# Antibody variants against bacteriophage lambda head decoration protein D

The target was bacteriophage lambda head decoration protein D: MTEFLAGSNRMNFPQPPQLFAGSLEVTTNRRQVADNLKFQQYEVIAIVADKIVKFDPEGDDGSEVAAGIIANSVDTTTATGVAGQWSGFYTGGDFNHAALVWPAALTTLAQRRAVFATTATIAISSVL

The starting antibody Fv, with its heavy (H:) and light (L:) chains each numbered sequentially, was: VH: QVQLVQSGAEVKKPGASVKVSCKASGYTSTKGLIHWVRQAPGQGLEWMGRIKMVLNLIKYAPRLQDRVTMTRDTSTSTVYMELSSLRSEDTAVYYCARTYGIKEYYWGQGTTVTVSS VL: DVVMTQSPLSLPVTLGQPASISCKSSQSLLLSRGKNSLNWFQQRPGQSPRRLIYWASNRASGVPDRFSGSGSGTDFTLKISRVEAEDVGVYYCMQSYDHLLTFGQGTRLEIK

Computed backbone of the complex, before any changes:
């Protein structure tokens, strides 16, 4: 969904990484986002108590289980956002790992693939 | 449901190392976090560190980080805790404990390590 | 460093009577999702610990309903409504805020 700037400025604005790495079927779902959180577009998310929360690969409360990739940036904080928002997220597709937003601890393709290793509908790949 | 089976008791001399294993079995045996917790005789519980087996994400308790090493073998669903430069105060029962989601929290049977001259 | 302080450290109780154990944290355990990262464990003599309570007030599977947890932020309580002989052991609170675990000193529960 990122729009490119006018052609006269194309060398000054790096283009976003391609989201999809292949033709695997794209599927989506929607959930309410938990209060007091911010998400970037294409951030890996978890679901706890039927709400979208931060994916925390080192968690122990259910947030350690990745559930998909949020389709849009969302802010449910009291200062700058709107509580109770719903958001779409991808539940299937073949994604370029470089286009997604990951927790800082997950830096390699091998680690990132392991996050979705048991999710049959999501593949994590490199596009080069 | 997951079961955790630890390696047998060990007797070591000061200055040696010990490596304790913890094998997880059952459905989803490689998922979740494995914590290591020890308990000296008559004392409370002390957290040593944790490992997320599949992702190989490890965090050590700061007090022990210079002496503890955690590793894993995902093909056998086994984690290892190695404690080096053993002292008599390292005599304890060493437990592994596994968490997966908020509801799953299981403990191994414990491994007694005795450090004596 | 999150310090967990339990009181009392020794708790003799008459069978059938209630028991109450306090746990205080040096910092708030309230997560951004509104849950407290506080657990209660029971260790019977000669056994591995088992979890009784998670998120400060949620009873773990298979735990009798005479056990209940309450509290938020820095102050937490475990209650046993009617102590039974099988409740003898040491009780620990544990915080898992930021995924570092810290245990309280333990409370030894004994039957008078």
């Amino acid at each position: 969904m990122t729009e490119f700037l006018a052609g006269s400025n194309r060398m000054n604005f790096p283009q976003p990484p391609q989201l999809f790495a292949g033709s695997l079927e794209v599927t989506t779902n929607r959930r309410q986002v938990a209060d007091n959180l911010k998400f970037q577009q294409y951030e890996v998310i978890a679901i706890v108590a039927d709400k979208i929360v931060k994916f925390d690969p080192e968690g122990d409360d259910g947030s350690e289980v990745a559930a998909g990739i949020i389709a849009n940036s969302v802010d449910t904080t009291t200062a700058t956002g709107v509580a109770g928002q719903w958001s779409g997220f991808y539940t299937g597709g073949d994604f370029n790992h470089a286009a997604l937003v990951w927790p800082a601890a997950l830096t390699t393709l091998a680690q990132r693939r392991a996050v979705f290793a048991t999710t049959a509908t999501i593949a994590i790949s490199s596009v080069l | 449901q997951v079961q955790l089976v630890q390696s047998g008791a060990e007797v070591k001399k000061p200055g040696a190392s010990v490596k304790v294993s913890c094998k997880a079995s059952g459905y989803t045996s490689t998922k979740g976090l494995i914590h290591w917790v020890r308990q000296a005789p008559g004392q409370g519980l002390e957290w040593m560190g944790r490992i997320k087996m599949v992702l190989n994400l490890i965090k050590y308790a700061p007090r022990l980080q210079d002496r503890v090493t955690m590793t894993r073998d995902t093909s056998t669903s086994t984690v290892y805790m190695e404690l080096s430069s053993l002292r008599s105060e390292d005599t304890a029962v060493y437990y592994c404990a596994r968490t997966y989601g908020i509801k799953e929290y299981y403990w191994g049977q414990g491994t007694t390590v005795t450090v004596s001259s | 460093d999150v310090v967990m302080t339990q009181s009392p450290l020794s708790l003799p109780v008459t069978l059938g009577q209630p028991a109450s154990i306090s746990c205080k944290s040096s910092q708030s355990l309230l997560l951004s999702r509104g849950k407290n990262s506080l657990n209660w464990f029971q260790q019977r003599p000669g056994q591995s610990p088992r979890r009784l309570i998670y998120w400060a007030s949620n009873r773990a599977s298979g735990v009798p309903d005479r056990f209940s947890g309450s509290g938020s932020g820095t102050d937490f309580t475990l209650k046993i409504s009617r102590v039974e002989a099988e409740d003898v052991g040491v009780y620990y609170c544990m915080q898992s805020y930021d995924h570092l675990l810290t245990f309280g000193q333990g409370t030894r529960l004994e039957i008078k």

All structures and outcomes described here were computed predictions, and none was measured experimentally.

## The third loops, CDR-L3 and CDR-H3

The first candidate carried L:H99Q. The original L:His99 hydrogen-bonded to target Asp56 and to the backbone of target Glu58, against which it also rested. The substitution was computed to be unfavorable, so the starting antibody remained the working design. The variant could not be placed reliably on the target. Glutamine can form hydrogen bonds too, which suggests that the shape of the histidine ring mattered.

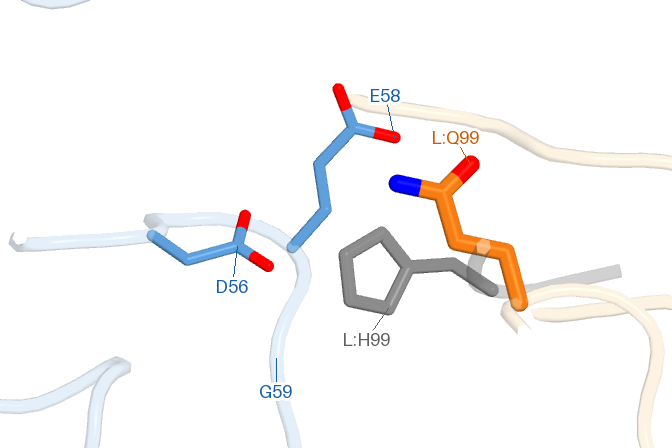
L:H99Q beside target Asp56, Glu58 and Gly59, with the old side chain in gray, the new one in orange and target residues in blue. Each close-up shows one of several predicted models, with close polar atoms joined by dashes; only those that persist from model to model count as bonds in the text.

Next, H:G101P replaced a glycine whose backbone hydrogen-bonded to target Glu64. This was expected to enhance affinity, and the candidate became the working design. Proline lacked that bond and only grazed target Asp60, but neighboring H:Ile102 now packed against that aspartate. Glycine is the most flexible residue, so restraining the loop may have outweighed the lost bond.

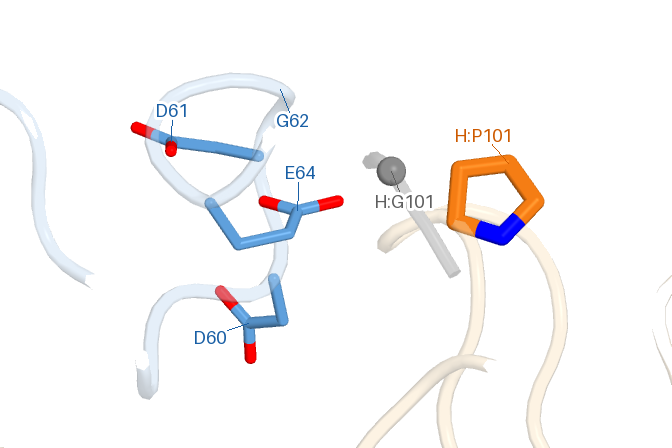
H:G101P with target Asp60, Asp61, Gly62 and Glu64.

H:Y100H changed a tyrosine that lay against target Glu64. It was computed to be strongly unfavorable and was dropped. No trustworthy bound structure emerged, leaving the cause uncertain, although the smaller, more polar histidine may have covered this surface poorly.

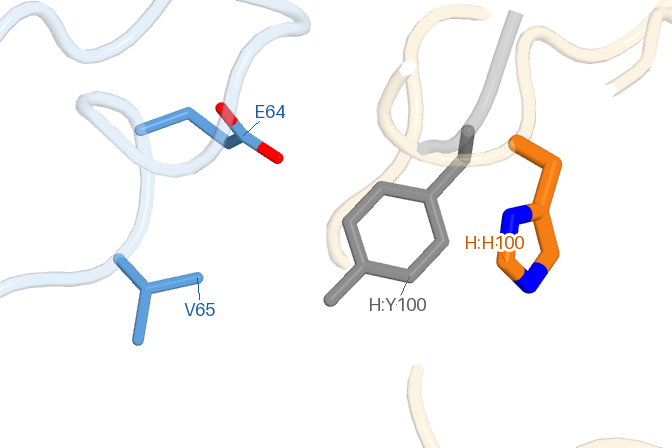
H:Y100H with target Glu64 and Val65.

Another candidate combined H:P101E with L:H99I. The proline had only brushed target Asp60, whereas the histidine hydrogen-bonded to Asp56 and the Glu58 backbone and touched Gly59. The pair was expected to reduce affinity sharply and was not kept. Its position on the target could not be predicted with confidence. Glutamate may have been repelled by the acidic target loop, and isoleucine has no side-chain group for hydrogen bonding, but the effects could not be separated.

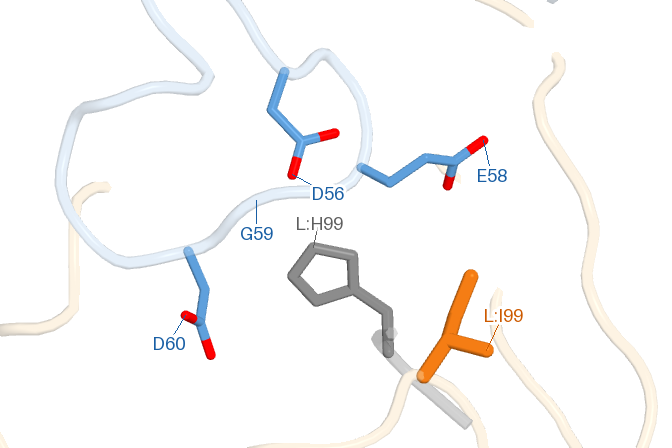
L:H99I with target Asp56, Glu58, Gly59 and Asp60.

## The heavy-chain rim and the tip of CDR-H3

In CDR-H2, H:V54E altered a valine in marginal contact with target Ala114. The substitution was computed to be favorable and was carried forward. Glutamate was just as peripheral, though H:Leu55 gained contact with target Val115 and L:Arg33 formed a hydrogen bond to target Ser63. The glutamate's own contacts did not explain the gain.

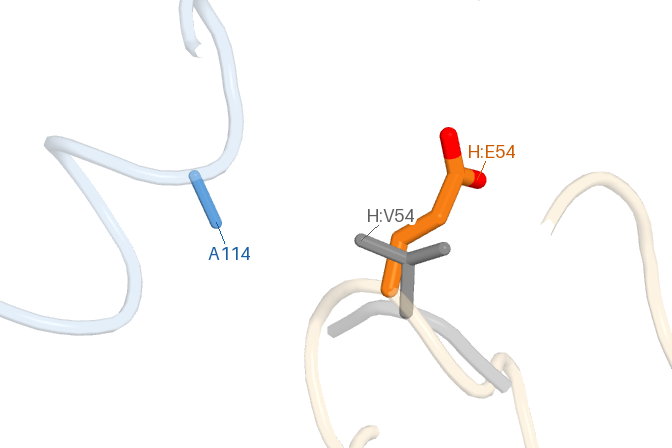
H:V54E beside target Ala114.

H:P101M then replaced the CDR-H3 proline, which by now had no consistent contact with the target. It was expected to enhance affinity and entered the working design. The methionine backbone hydrogen-bonded to the backbone of target Asp60 and to Glu64, and the residue lay against Gly62. Elsewhere, H:Lys31 gained a hydrogen bond to Thr118, H:Arg50 packed against Glu58 and H:Thr99 met Asp60. The recent Val115 and Ser63 contacts disappeared, as did the packing of H:Lys52 against Pro57. Methionine plausibly offered a useful balance, being less flexible than glycine while having the backbone NH that proline lacks.

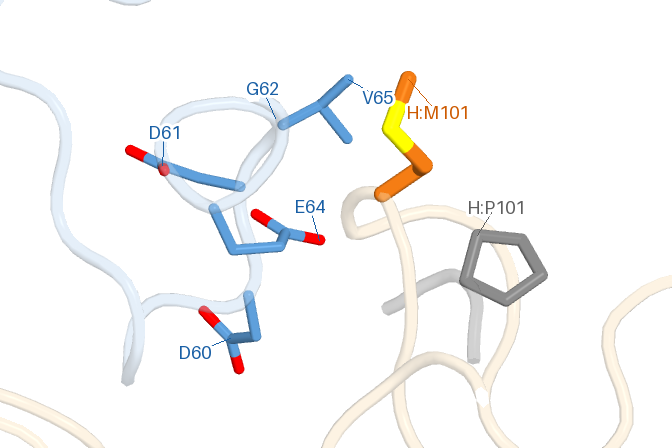
H:P101M with target Asp60, Asp61, Gly62, Glu64 and Val65.

One position along, H:I102N replaced an isoleucine that rested on target Asp61 and shared a backbone hydrogen bond with Asp60. This was computed to be unfavorable, so isoleucine stayed. Asparagine touched Asp60 without making the backbone bond, and H:Met101 lost its own bond to that residue, although H:Lys52 regained its packing against Pro57. The branched isoleucine may have held the loop in a shape suited to backbone pairing.

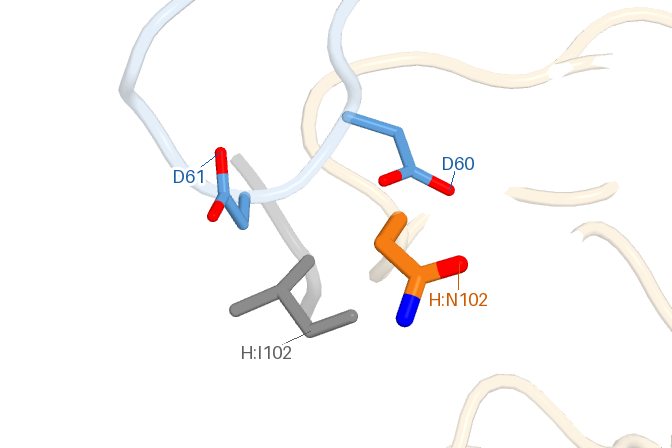
H:I102N with target Asp60 and Asp61.

## CDR-L1 and the heavy-chain loops

H:T99S and L:R33Y were introduced together. H:Thr99 had packed against target Asp60, and L:Arg33 had formed a salt bridge with target Asp61. The combination was expected to enhance affinity, and both substitutions were retained. Serine hydrogen-bonded to Asp60, while tyrosine hydrogen-bonded to Asp61 and covered Val48, Ala49 and Val53. Nearby, L:Ser32 gained a backbone bond with Asp35 and contact with Leu37, and H:Leu33 reached Asp60. Some contacts were lost, including the bond from L:His99 to the Glu58 backbone. Tyrosine seemed well matched to a hydrophobic patch bordered by an acid, but this comparison could not assign the gain to either substitution.

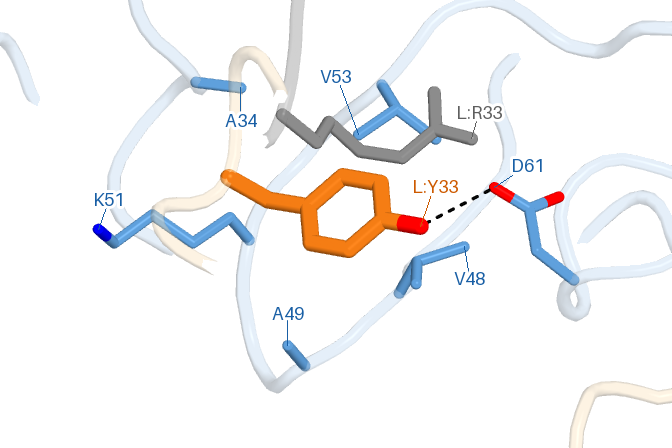
L:R33Y with target Ala34, Val48, Ala49, Lys51, Val53 and Asp61.

The following candidate paired H:L55R with H:S99T. H:Leu55 had only skimmed target Pro57, and H:Ser99 had touched and hydrogen-bonded to Asp60. The pair was computed to be unfavorable and was set aside. Arginine made only glancing contacts with Pro57, Glu64 and Val115, while threonine reproduced the interactions of serine. A charge without a firm partner may have been costly, but the contacts gave no clear explanation.

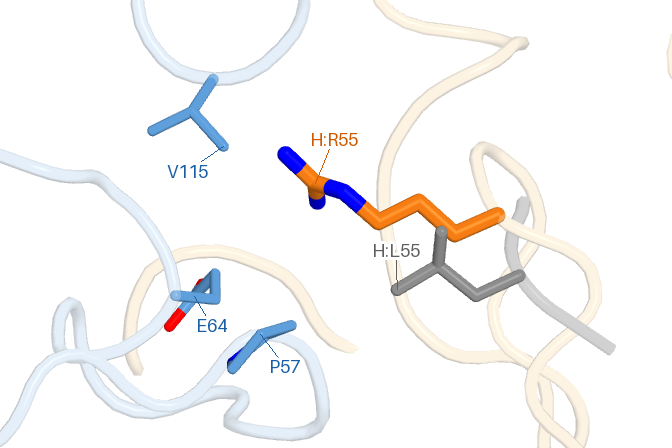
H:L55R with target Pro57, Glu64 and Val115.

H:L57R and L:S32L altered CDR-H2 and CDR-L1 at once. H:Leu57 had rested on target Glu58, while L:Ser32 paired with the Asp35 backbone and touched Leu37. A large reduction in affinity was expected, and neither was kept. The antibody adopted a different pose, with the arginine making no stable contact and the new leucine lying against target Ile47 and Ala67. Either larger side chain may have been incompatible with the earlier arrangement.

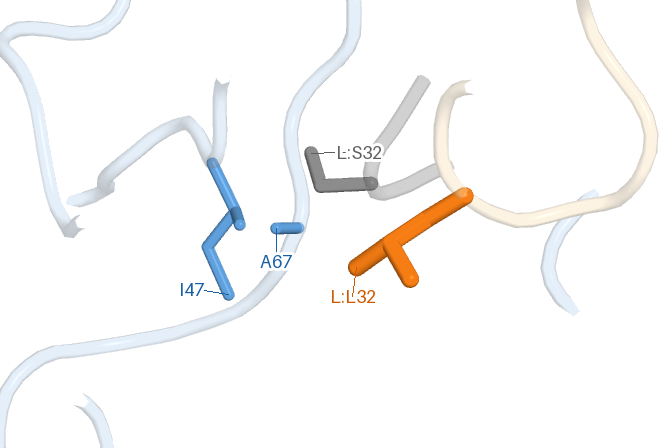
L:S32L with target Ile47 and Ala67, with the old binder superimposed on the new pose.

H:Y100F and L:Y33H each exchanged a tyrosine for another aromatic residue. H:Tyr100 had lain against target Glu64, and L:Tyr33 had covered Val48, Ala49 and Val53 while hydrogen-bonding to Asp61. This candidate was computed to be unfavorable, so both tyrosines remained. Phenylalanine contacted Glu64 and Val65, and histidine kept the hydrophobic contacts but lost the Asp61 bond. That loss was a plausible cause, although a cost from phenylalanine could not be excluded.

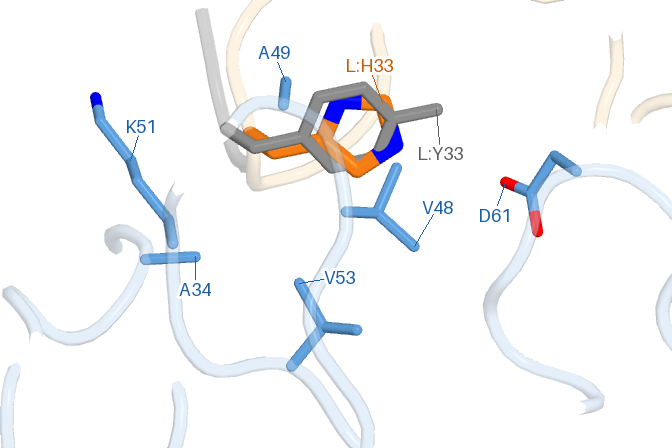
L:Y33H with target Ala34, Val48, Ala49, Lys51, Val53 and Asp61.

L:S32D put a negative charge in place of the serine that paired with the backbone of target Asp35 and touched Leu37. Affinity was expected to be about unchanged, and the working design kept serine. Aspartate preserved the backbone bond and packed against Asp35 in place of Leu37. The position appeared to accept either small polar side chain, perhaps because its hydrogen bond came from the main chain.

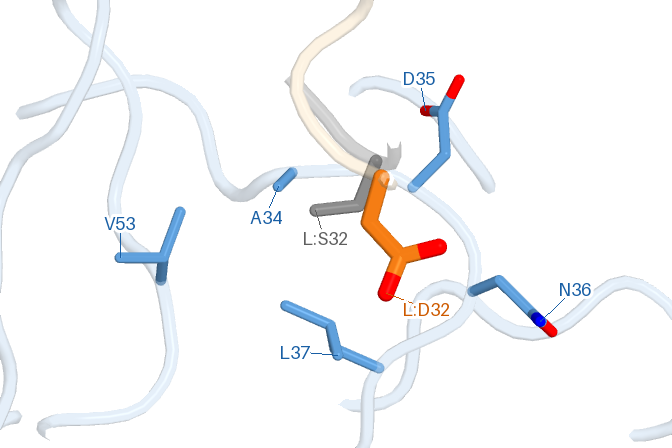
L:S32D with target Ala34, Asp35, Asn36, Leu37 and Val53.

L:Y33N changed only the tyrosine that spanned target Val48, Ala49, Val53 and Asp61. It was expected to reduce affinity and was discarded. Asparagine scarcely reached Val48 and made no bond to Asp61, and L:Ser32 lost its pairing with Asp35. This single substitution supported a role for the tyrosine itself, probably in both covering the patch and positioning its loop.

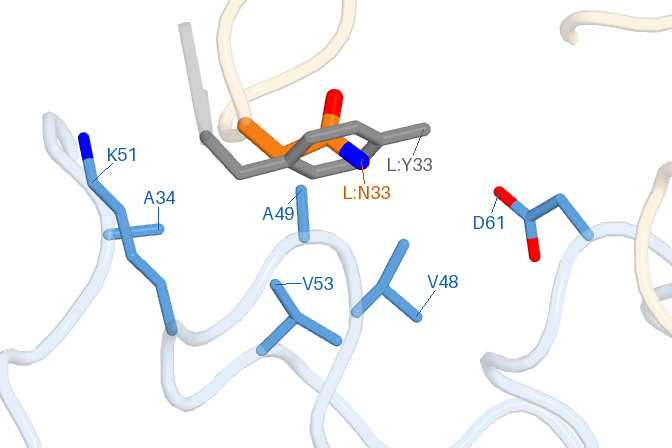
L:Y33N with target Ala34, Val48, Ala49, Lys51, Val53 and Asp61.

H:M101Y was then combined with L:Y33K. H:Met101 had bonded through its backbone to target Asp60 and Glu64 and touched Val65, while L:Tyr33 had linked the hydrophobic patch to Asp61. The result was computed to be highly unfavorable, leaving the working design as it was. H:Tyr101 kept the methionine's contacts and added Gly62, but H:Tyr100 came away from Glu64. Lysine formed a salt bridge with Asp61 yet left the patch uncovered, and L:Ser32 lost its hold on Asp35 and Leu37. New heavy-chain contacts with Gln111 and Thr118 did not compensate. Disruption of CDR-L1 seemed the likelier cause, though both substitutions may have contributed.

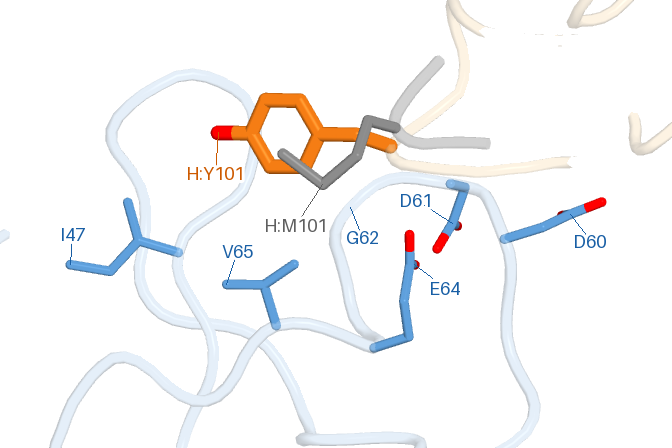
H:M101Y with target Ile47, Asp60, Asp61, Gly62, Glu64 and Val65.

## Around target Asp60

H:S99R and L:S32F replaced the serine that hydrogen-bonded to target Asp60 and the serine that contacted Asp35 and Leu37, respectively. Together they were expected to reduce affinity greatly, and both were rejected. In a shifted pose, arginine bonded to the backbone of target Gly59 instead of Asp60, and phenylalanine found no lasting partner. H:Met101 lost its backbone bonds, and H:Tyr100 lost contact with Glu64. One or both sites probably lacked room for a bulky residue.

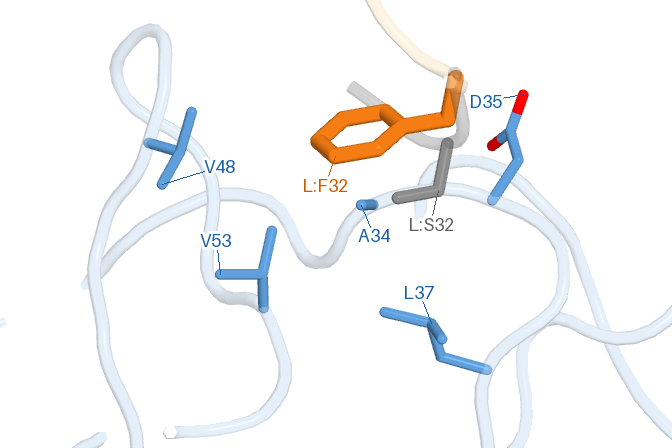
L:S32F with target Ala34, Asp35, Leu37, Val48 and Val53.

In CDR-L3, L:L101R replaced a leucine that had no persistent contact with the target. The substitution was computed to be favorable and was adopted. Arginine formed a salt bridge with target Asp60, and H:Lys59 gained one with Glu58. From this previously unengaged position, a long, positive side chain could apparently reach the acidic loop without displacing its other partners.

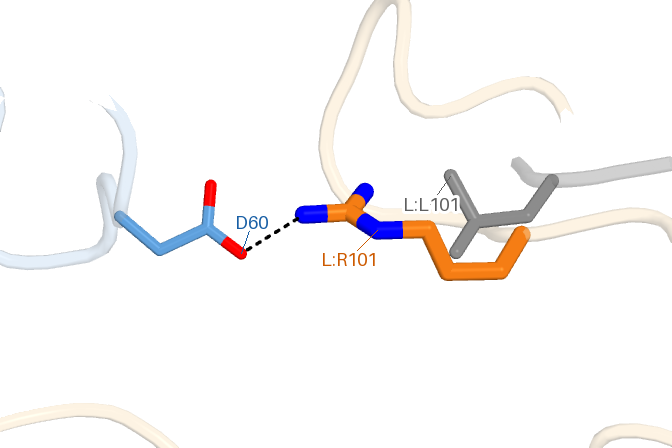
L:L101R beside target Asp60.

## The whole interface

The best design overall differed from the start by H:V54E, H:T99S, H:G101M, L:R33Y and L:L101R. It was computed to be far more favorable than the starting antibody, and its interface was predicted with confidence.

Its sequence was: VH: QVQLVQSGAEVKKPGASVKVSCKASGYTSTKGLIHWVRQAPGQGLEWMGRIKMELNLIKYAPRLQDRVTMTRDTSTSTVYMELSSLRSEDTAVYYCARSYMIKEYYWGQGTTVTVSS VL: DVVMTQSPLSLPVTLGQPASISCKSSQSLLLSYGKNSLNWFQQRPGQSPRRLIYWASNRASGVPDRFSGSGSGTDFTLKISRVEAEDVGVYYCMQSYDHLRTFGQGTRLEIK

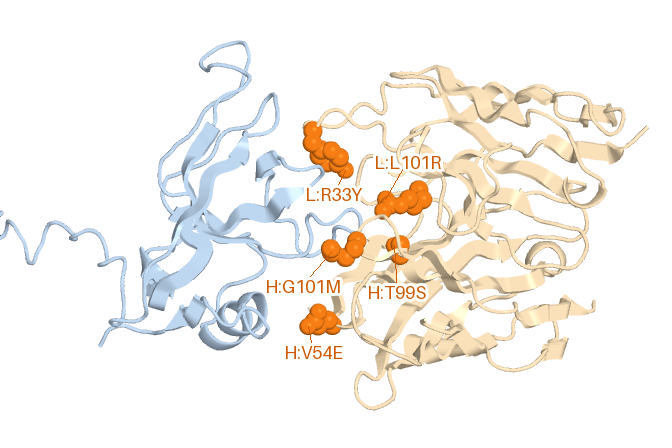
The final complex, with the target in pale blue, the binder in pale orange and the side chains that differ from the start as orange spheres.

The predictions favored a binder that surrounded the target's acidic loop, from Asp56 to Glu64, with both backbone and side-chain partners. H:Met101 and H:Ile102 paired with the Asp60 backbone, with methionine preferred over proline or glycine, and isoleucine over asparagine. Beside them, the models favored a small hydroxyl-bearing residue at H:99 and a large aromatic ring at H:100. Positive charge fitted where it could reach an acid, as L:Arg101 did at Asp60 and H:Arg50 and H:Lys59 did at Glu58. L:His99 supplied a hydrogen bond to Asp56, and glutamine was a poorer choice there.

On the neighboring target strands, the predictions favored L:Tyr33, whose ring finally lay over Val48, Lys51 and Val53 while it hydrogen-bonded to Asp61. They also favored a small polar residue at L:32 that preserved backbone pairing with Asp35. They argued against replacing H:Tyr100 or L:Tyr33 with smaller polar residues. Paired substitutions gave less certain warnings against bulk at H:99 or L:32, an acid at H:101, lysine at L:33, and arginine at H:55 or H:57. Even at this acidic site, added positive charge was predicted to help only when it found a partner and left the surrounding fit intact.